# Designing a minibinder against a sunflower pectinesterase inhibitor domain

Target, a pectinesterase inhibitor domain-containing protein from Helianthus annuus: MQDCQNGRGDQVICKQEDSCKELEAHELILVDVNRHLVEAEARATKTKEERDDLATMNANLVVDRTWMRNFGVINIVNTILDAPENTDTVADVVARAREARCKAGYTGCLAQVNVVSVKKFTDEWGALRGVDTEATLSAATEAYDGLIVPALAQIEECLGADDYVDCLRTLFEPKGNVEGEGGAGA

Starting binder: MRYRYEGREYSPEELARVLRRRYPEAAARMREPLRAQGVDPDDDGEYDRFVAARLPPVFEILSRL

Here is the predicted structure of the unmutated complex.
Amino acid sequence: MQDCQNGRGDQVICKQEDSCKELEAHELILVDVNRHLVEAEARATKTKEERDDLATMNANLVVDRTWMRNFGVINIVNTILDAPENTDTVADVVARAREARCKAGYTGCLAQVNVVSVKKFTDEWGALRGVDTEATLSAATEAYDGLIVPALAQIEECLGADDYVDCLRTLFEPKGNVEGEGGAGA
Amino acid sequence: MRYRYEGREYSPEELARVLRRRYPEAAARMREPLRAQGVDPDDDGEYDRFVAARLPPVFEILSRL
Repeated sequence: MQDCQNGRGDQVICKQEDSCKELEAHELILVDVNRHLVEAEARATKTKEERDDLATMNANLVVDRTWMRNFGVINIVNTILDAPENTDTVADVVARAREARCKAGYTGCLAQVNVVSVKKFTDEWGALRGVDTEATLSAATEAYDGLIVPALAQIEECLGADDYVDCLRTLFEPKGNVEGEGGAGA
Repeated sequence: MRYRYEGREYSPEELARVLRRRYPEAAARMREPLRAQGVDPDDDGEYDRFVAARLPPVFEILSRL
């Protein structure tokens, strides 16, 4: 450090050197501040991009949820219930149950008559003679309980996909409407 | 098996009942196939048991919403 108490020329030189050192220190600070600013702007840009991506994903999820609640569930349920495999199996259970009730009523009536009559009547005149209605009803009920509707398997495949709502939309969008014509493949 | 729906847990029959009550027009449309097949669509217990047996994949979809 130089003592600047000497003549005016010495004092002027010392002030110029101090001013140059202050300018150099300020320049270094400005370079550092500018670097921090550039880095902060890069981080802000990255954060904005991430927020925009999340907003897009959320908007798509909202659209998917809305479609499923308003159209998808109903269309899927109708497809399952209208499937021939389901309707035929239900009809078989109902028919076998009707036959079982009819035979039980008939045989119950024969048992009462046979208790009070000298003649023993058999089931030879019954419309369900020789039919084991309990077995046929049990078989139909087991088929009903174990039914595999192809639409259910398709739903299960879609539920395993990353974009399961689009999968379901492709399979189950209503087709009886000209506006939604089903020319598109699955 | 129990399904979570709107923060509550349901058995399949309970959830079928919830859906039938919540969507009465859709439930009316679902009864027509049952009627055509000789199932009594006006017996709500039979309806709910039928729906519960056929629609577990739908219940899974609802649990994801």

All structures and effects on binding described here were computed, not measured.

## Design 1: P33M/L65P

In the starting binder, the first baseline, P33 had no steady target contact and L65 lay against target R65 and M68. With P33M/L65P, predicted binding fell sharply. No reliable pose emerged, but proline probably covered the target less well than leucine.

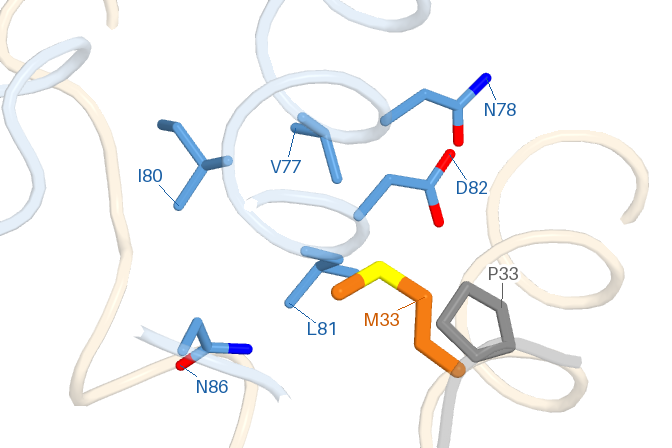
P33M overlaid on the baseline pose near target V77, L81 and D82, with the old side chain gray, the new one orange and target residues blue. The close-ups each come from a single predicted structure, whose polar contacts are dashed; only those that persist from model to model count as bonds in the text.

## Design 2: V39W/V58F

Binder V39 made no steady contact, while V58 grazed target V73, I76, V77 and I80. The complex bearing V39W/V58F was likely looser than the baseline. Its pose was uncertain, though phenylalanine may have been too large for that hydrophobic patch.

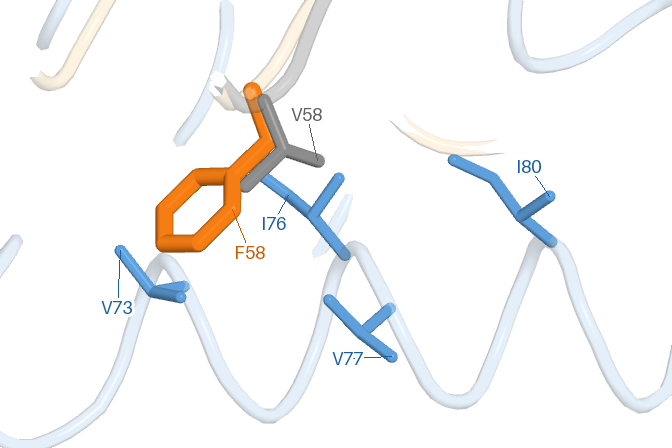
V58F overlaid on the baseline pose near target V73, I76, V77 and I80.

## Design 3: A26S/R64K/L65E

Binder A26 brushed target I74, and L65 met target R65 and M68. Binder R64 rested on target L159 and Y164 and hydrogen-bonded to the L159 backbone. Adding A26S/R64K/L65E was expected to make binding much weaker. The binder could not be placed reliably. Shorter lysine may have missed the hydrogen bond, and glutamate offered less nonpolar surface than leucine.

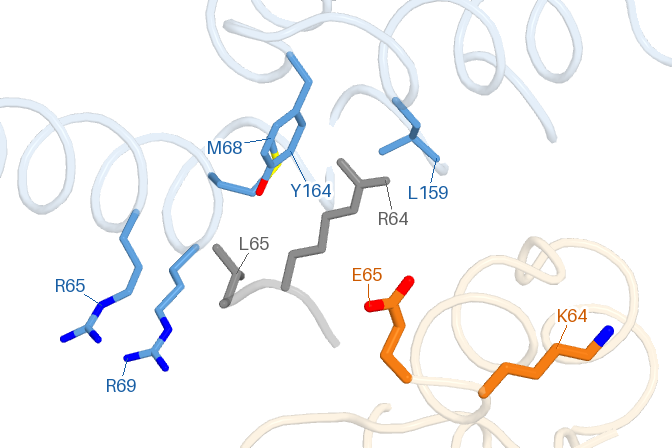
R64K/L65E overlaid on the baseline pose near target R65, M68, L159 and Y164.

## Design 4: R29N/I61V

Binder R29 lightly touched target N78, and I61 nestled against target M68, I155 and L168. R29N/I61V sent predicted binding far below the baseline. No dependable pose resulted, but both edits shortened side chains and may have left gaps.

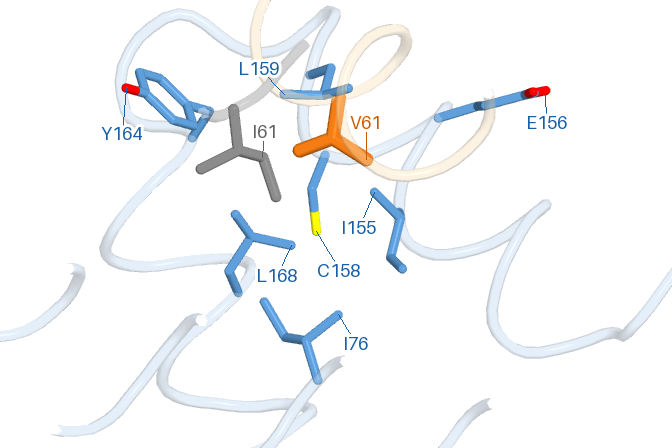
I61V overlaid on the baseline pose near target I155, L159 and L168.

## Design 5: M30F/F50V/L62T

Binder M30 leaned on target L81, F50 lay against target Y144, and L62 skimmed target V73. The complex with M30F/F50V/L62T was likely much looser than the baseline. Its geometry was unresolved. Moving aromatic bulk from position 50 to 30 may have crowded one site while emptying another.

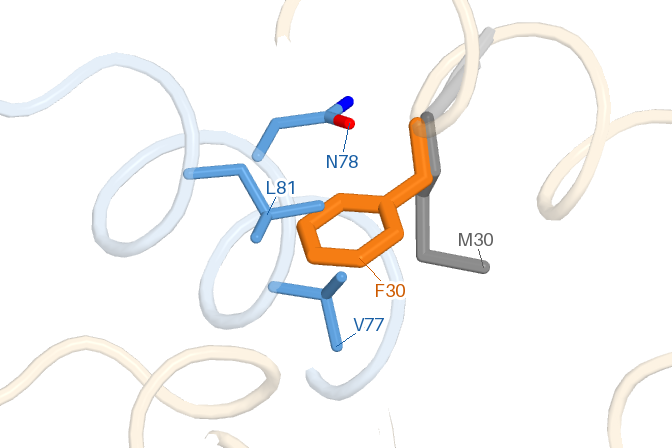
M30F overlaid on the baseline pose near target V77, N78 and L81.

## Design 6: R22N/M30I/D48N

Binder R22 and D48 had no steady target contacts, while M30 met target L81. Adding R22N/M30I/D48N was expected to make binding much tighter, and this design became the baseline.

Binder I30 now sat against target V77, N22 grazed target R69, and N48 remained out of contact. Binder Y23, E25 and A26 gained contacts with target R69, I74 and V73, respectively, although binder I61 lost target L168. Compact, branched isoleucine may have seated the binder's second helix better, and removing R22 may have eased repulsion from target R69. No edit could be credited alone.

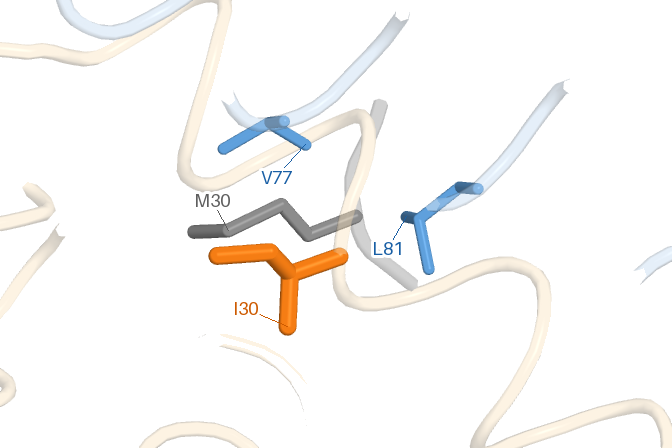
M30I near target V77 and L81, with the old binder overlaid on the new pose.

## Design 7: I30E/R54M/L65W

Binder I30 contacted target V77, and L65 met target R65 and M68. Binder R54 lay on target Y144 and hydrogen-bonded to the backbones of target Y144 and L147. With I30E/R54M/L65W, predicted binding dropped steeply, and no trustworthy pose was found. Glutamate probably put a charge against a hydrophobic surface, while methionine could not donate arginine's hydrogen bonds.

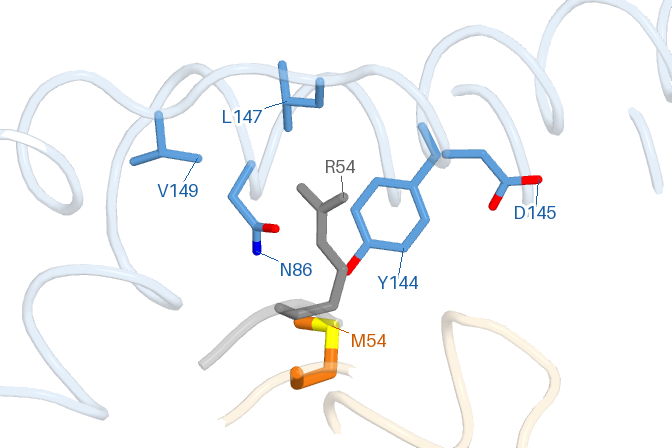
R54M overlaid on the baseline pose near target Y144, D145 and L147.

## Design 8: A36V/R54M/V58P

Binder A36 brushed target V90 and V94, V58 brushed target I76 and V77, and R54 bonded to the target backbone. The complex bearing A36V/R54M/V58P was likely far looser than the baseline. The pose was indeterminate. Besides removing the R54 hydrogen bonds, the edits put a proline into the binder's fourth helix, possibly distorting it.

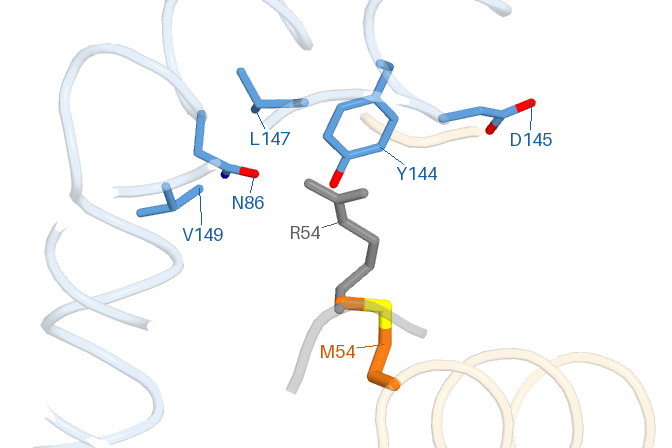
R54M overlaid on the baseline pose near target N86, Y144, D145 and L147.

## Design 9: E25K/A36S/E60A

Binder E25 rested on target I74, A36 skimmed target V90 and V94, and E60 lay against target L159. Adding E25K/A36S/E60A was expected to weaken binding.

Binder K25 only grazed target I74, and S36 and A60 had no steady contacts. Binder A26, P33 and L55 also lost their contacts with target V73, L81 and V77, respectively. The gains, including a salt bridge from binder E6 to target R69, apparently did not offset the thinner packing. Even a charged residue such as glutamate can cover a hydrophobic neighbor with its carbon stem.

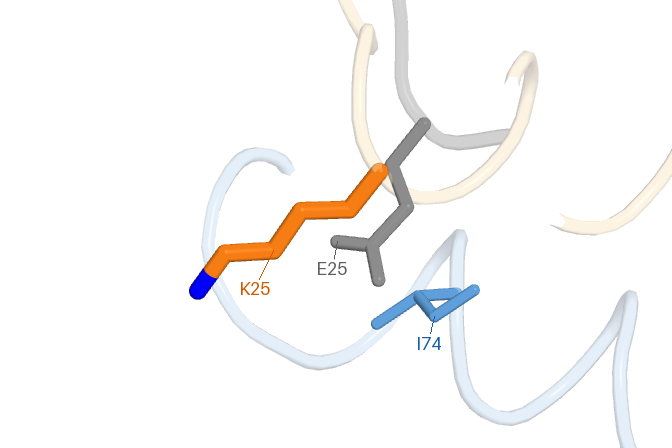
E25K beside target I74.

## Design 10: I30M/N48D/P57E

Binder I30 met target V77, N48 had no steady contact, and P57 sat among target L152, I155 and L159. I30M/N48D/P57E lowered predicted binding greatly. No credible pose emerged. Two edits restored starting residues, and the third probably forced a carboxylate into a hydrophobic patch near acidic target E156.

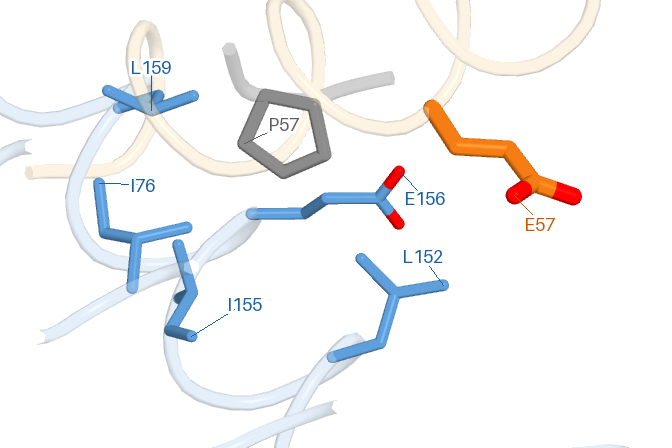
P57E overlaid on the baseline pose near target L152, I155, E156 and L159.

## Design 11: N22R/F50Y/L62E

Binder N22 grazed target R69, F50 leaned on target L81, and L62 had no steady contact. The complex with N22R/F50Y/L62E was likely much looser than the baseline, and its arrangement was uncertain. Arginine may have repelled target R69 again, or the new polar groups may have disturbed hydrophobic packing.

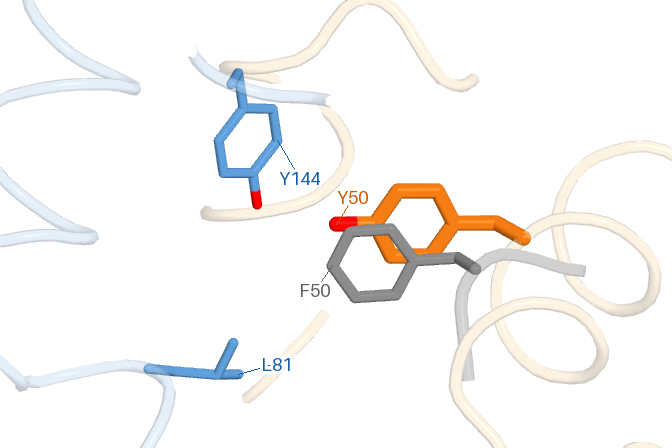
F50Y overlaid on the baseline pose near target L81 and Y144.

## Design 12: R29D/L55E/E60M

Binder R29 lay along target V77 and L81, hydrogen-bonded to target N78 and formed a salt bridge with target D82. Binder L55 covered target V77, I80 and L81, and E60 met target L159. Adding R29D/L55E/E60M was expected to make binding far weaker. No reliable pose remained. Aspartate probably repelled target D82, and glutamate was ill suited to leucine's hydrophobic site.

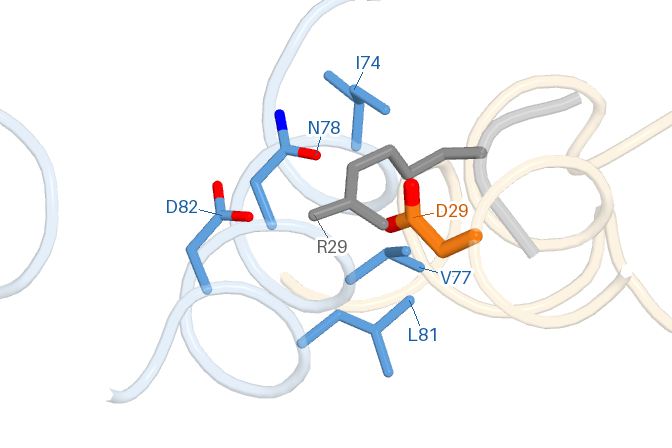
R29D overlaid on the baseline pose near target V77, N78, L81 and D82.

## Design 13: N48D/P57F

Binder N48 had no steady contact, while P57 fitted against target L152, I155 and L159. With N48D/P57F, predicted binding fell well below the baseline, a large loss.

Binder D48 stayed out of contact. F57 kept proline's partners and added target I76, I80 and E156, and salt bridges appeared from binder E6 and R54 to target R69 and D145. However, binder A26, F50 and L55 lost target V73, L81 and V77, respectively. The ring may have wedged the surfaces apart, though an indirect effect of N48D could not be excluded.

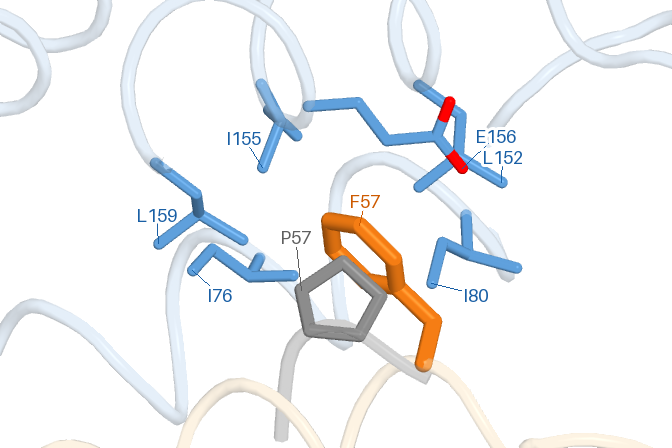
P57F among target I76, I80, L152, I155, E156 and L159.

## Design 14: E25Q/A26S/V58A

Binder E25 contacted target I74, A26 sat on target V73 and I74, and V58 brushed target I76 and V77. The complex bearing E25Q/A26S/V58A was likely far looser than the baseline. Its pose was unresolved. Serine probably placed a hydroxyl against nonpolar residues, and alanine may have left a cavity at position 58.

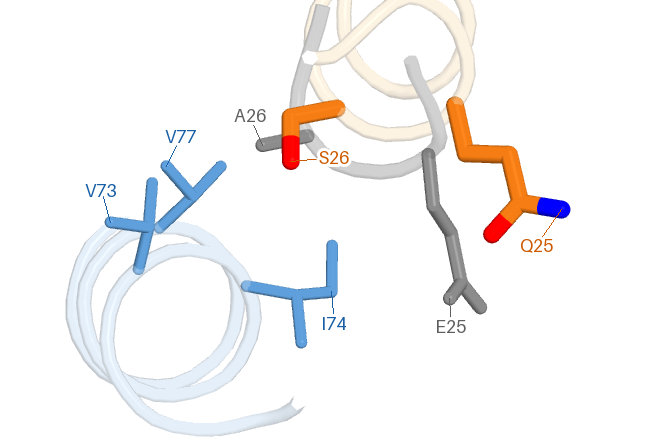
E25Q/A26S overlaid on the baseline pose near target V73, I74 and V77.

## Design 15: L15A/P33A

Binder L15 had no steady target contact, and P33 rested on target L81. Adding L15A/P33A was expected to tighten binding, and this design became the baseline.

Binder A15 remained out of contact, and A33 only skimmed target L81. Binder Q37 now met target V90 and hydrogen-bonded to target Y144. Binder Y5 gained a hydrogen bond to target R69, while binder R29 lost its bond to target N78. Replacing proline with small, helix-favoring alanine may have relaxed the second helix and repositioned Q37, but the edits were not tested separately.

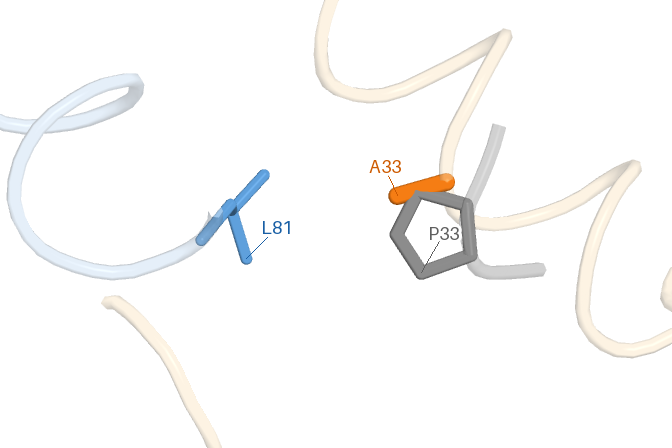
P33A beside target L81.

## Design 16: A26V/R54Y/L65F

Binder A26 touched target I74. Binder R54 lay on target Y144, bonded to its backbone and paired with target D145. Binder L65 met target R65 and M68, with a backbone hydrogen bond to the former. A26V/R54Y/L65F reduced predicted binding sharply.

The pose shifted. Binder V26 contacted target I74 and V77, Y54 moved to target L81 and V90, and F65 met target M68 and V73. Despite some gains elsewhere, binder R29 and I30 lost target V77, and binder Y5 lost target R69. The new hydrophobic contacts probably could not replace the polar anchors at positions 54 and 65.

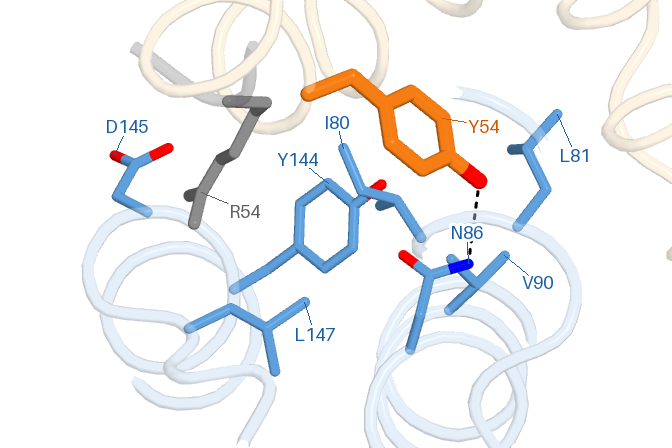
R54Y near target L81, V90, Y144 and D145.

## The final design

Design 15 was best overall, carrying L15A/R22N/M30I/P33A/D48N. It had a confidently modelled interface and was predicted to bind much more tightly than the starting binder.

Final binder: MRYRYEGREYSPEEAARVLRRNYPEAAARIREALRAQGVDPDDDGEYNRFVAARLPPVFEILSRL

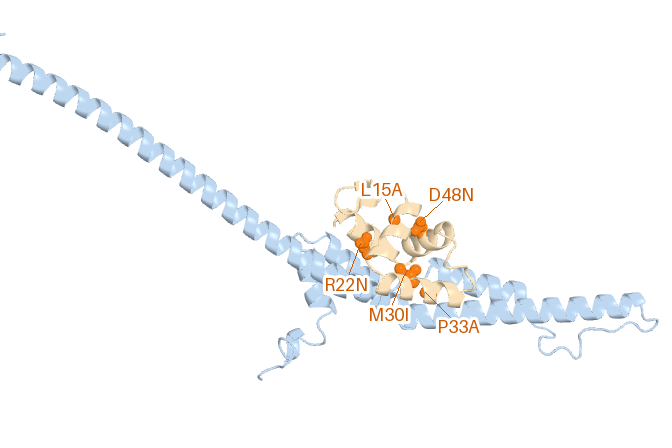
The whole final complex, with the target pale blue, the binder pale orange and side chains that differ from the start as orange spheres.

## What the target wants from a binder

Because edits always came in groups, preferences at individual positions remained inferences. The predictions favored closely fitting nonpolar side chains against the target's hydrophobic helix face: binder A26 on target I74, and binder I30, F50 and L55 over target V77, I80 and L81. Binder P56, P57, I61 and L65, with the stem of E60, covered the adjoining surface of target M68, L152, I155 and L159. Small alanine suited binder position 33.

Around this core, the predictions favored long polar side chains. Binder R29 and R54 paired with target D82 and D145, R54 and R64 bonded to the target backbone, and Q37 reached target Y144. Target R69 was best met by neutral or acidic partners, here binder Y5, E6, N22 and Y23.

The predictions disfavored designs that replaced the arginines at binder positions 29, 54 or 64, restored arginine at 22, or put acidic residues at 30, 55, 57 or 65. Aromatic rings at 30, 57, 58 or 65 also appeared only in designs predicted to bind more weakly, suggesting that this surface rewards fit more than bulk.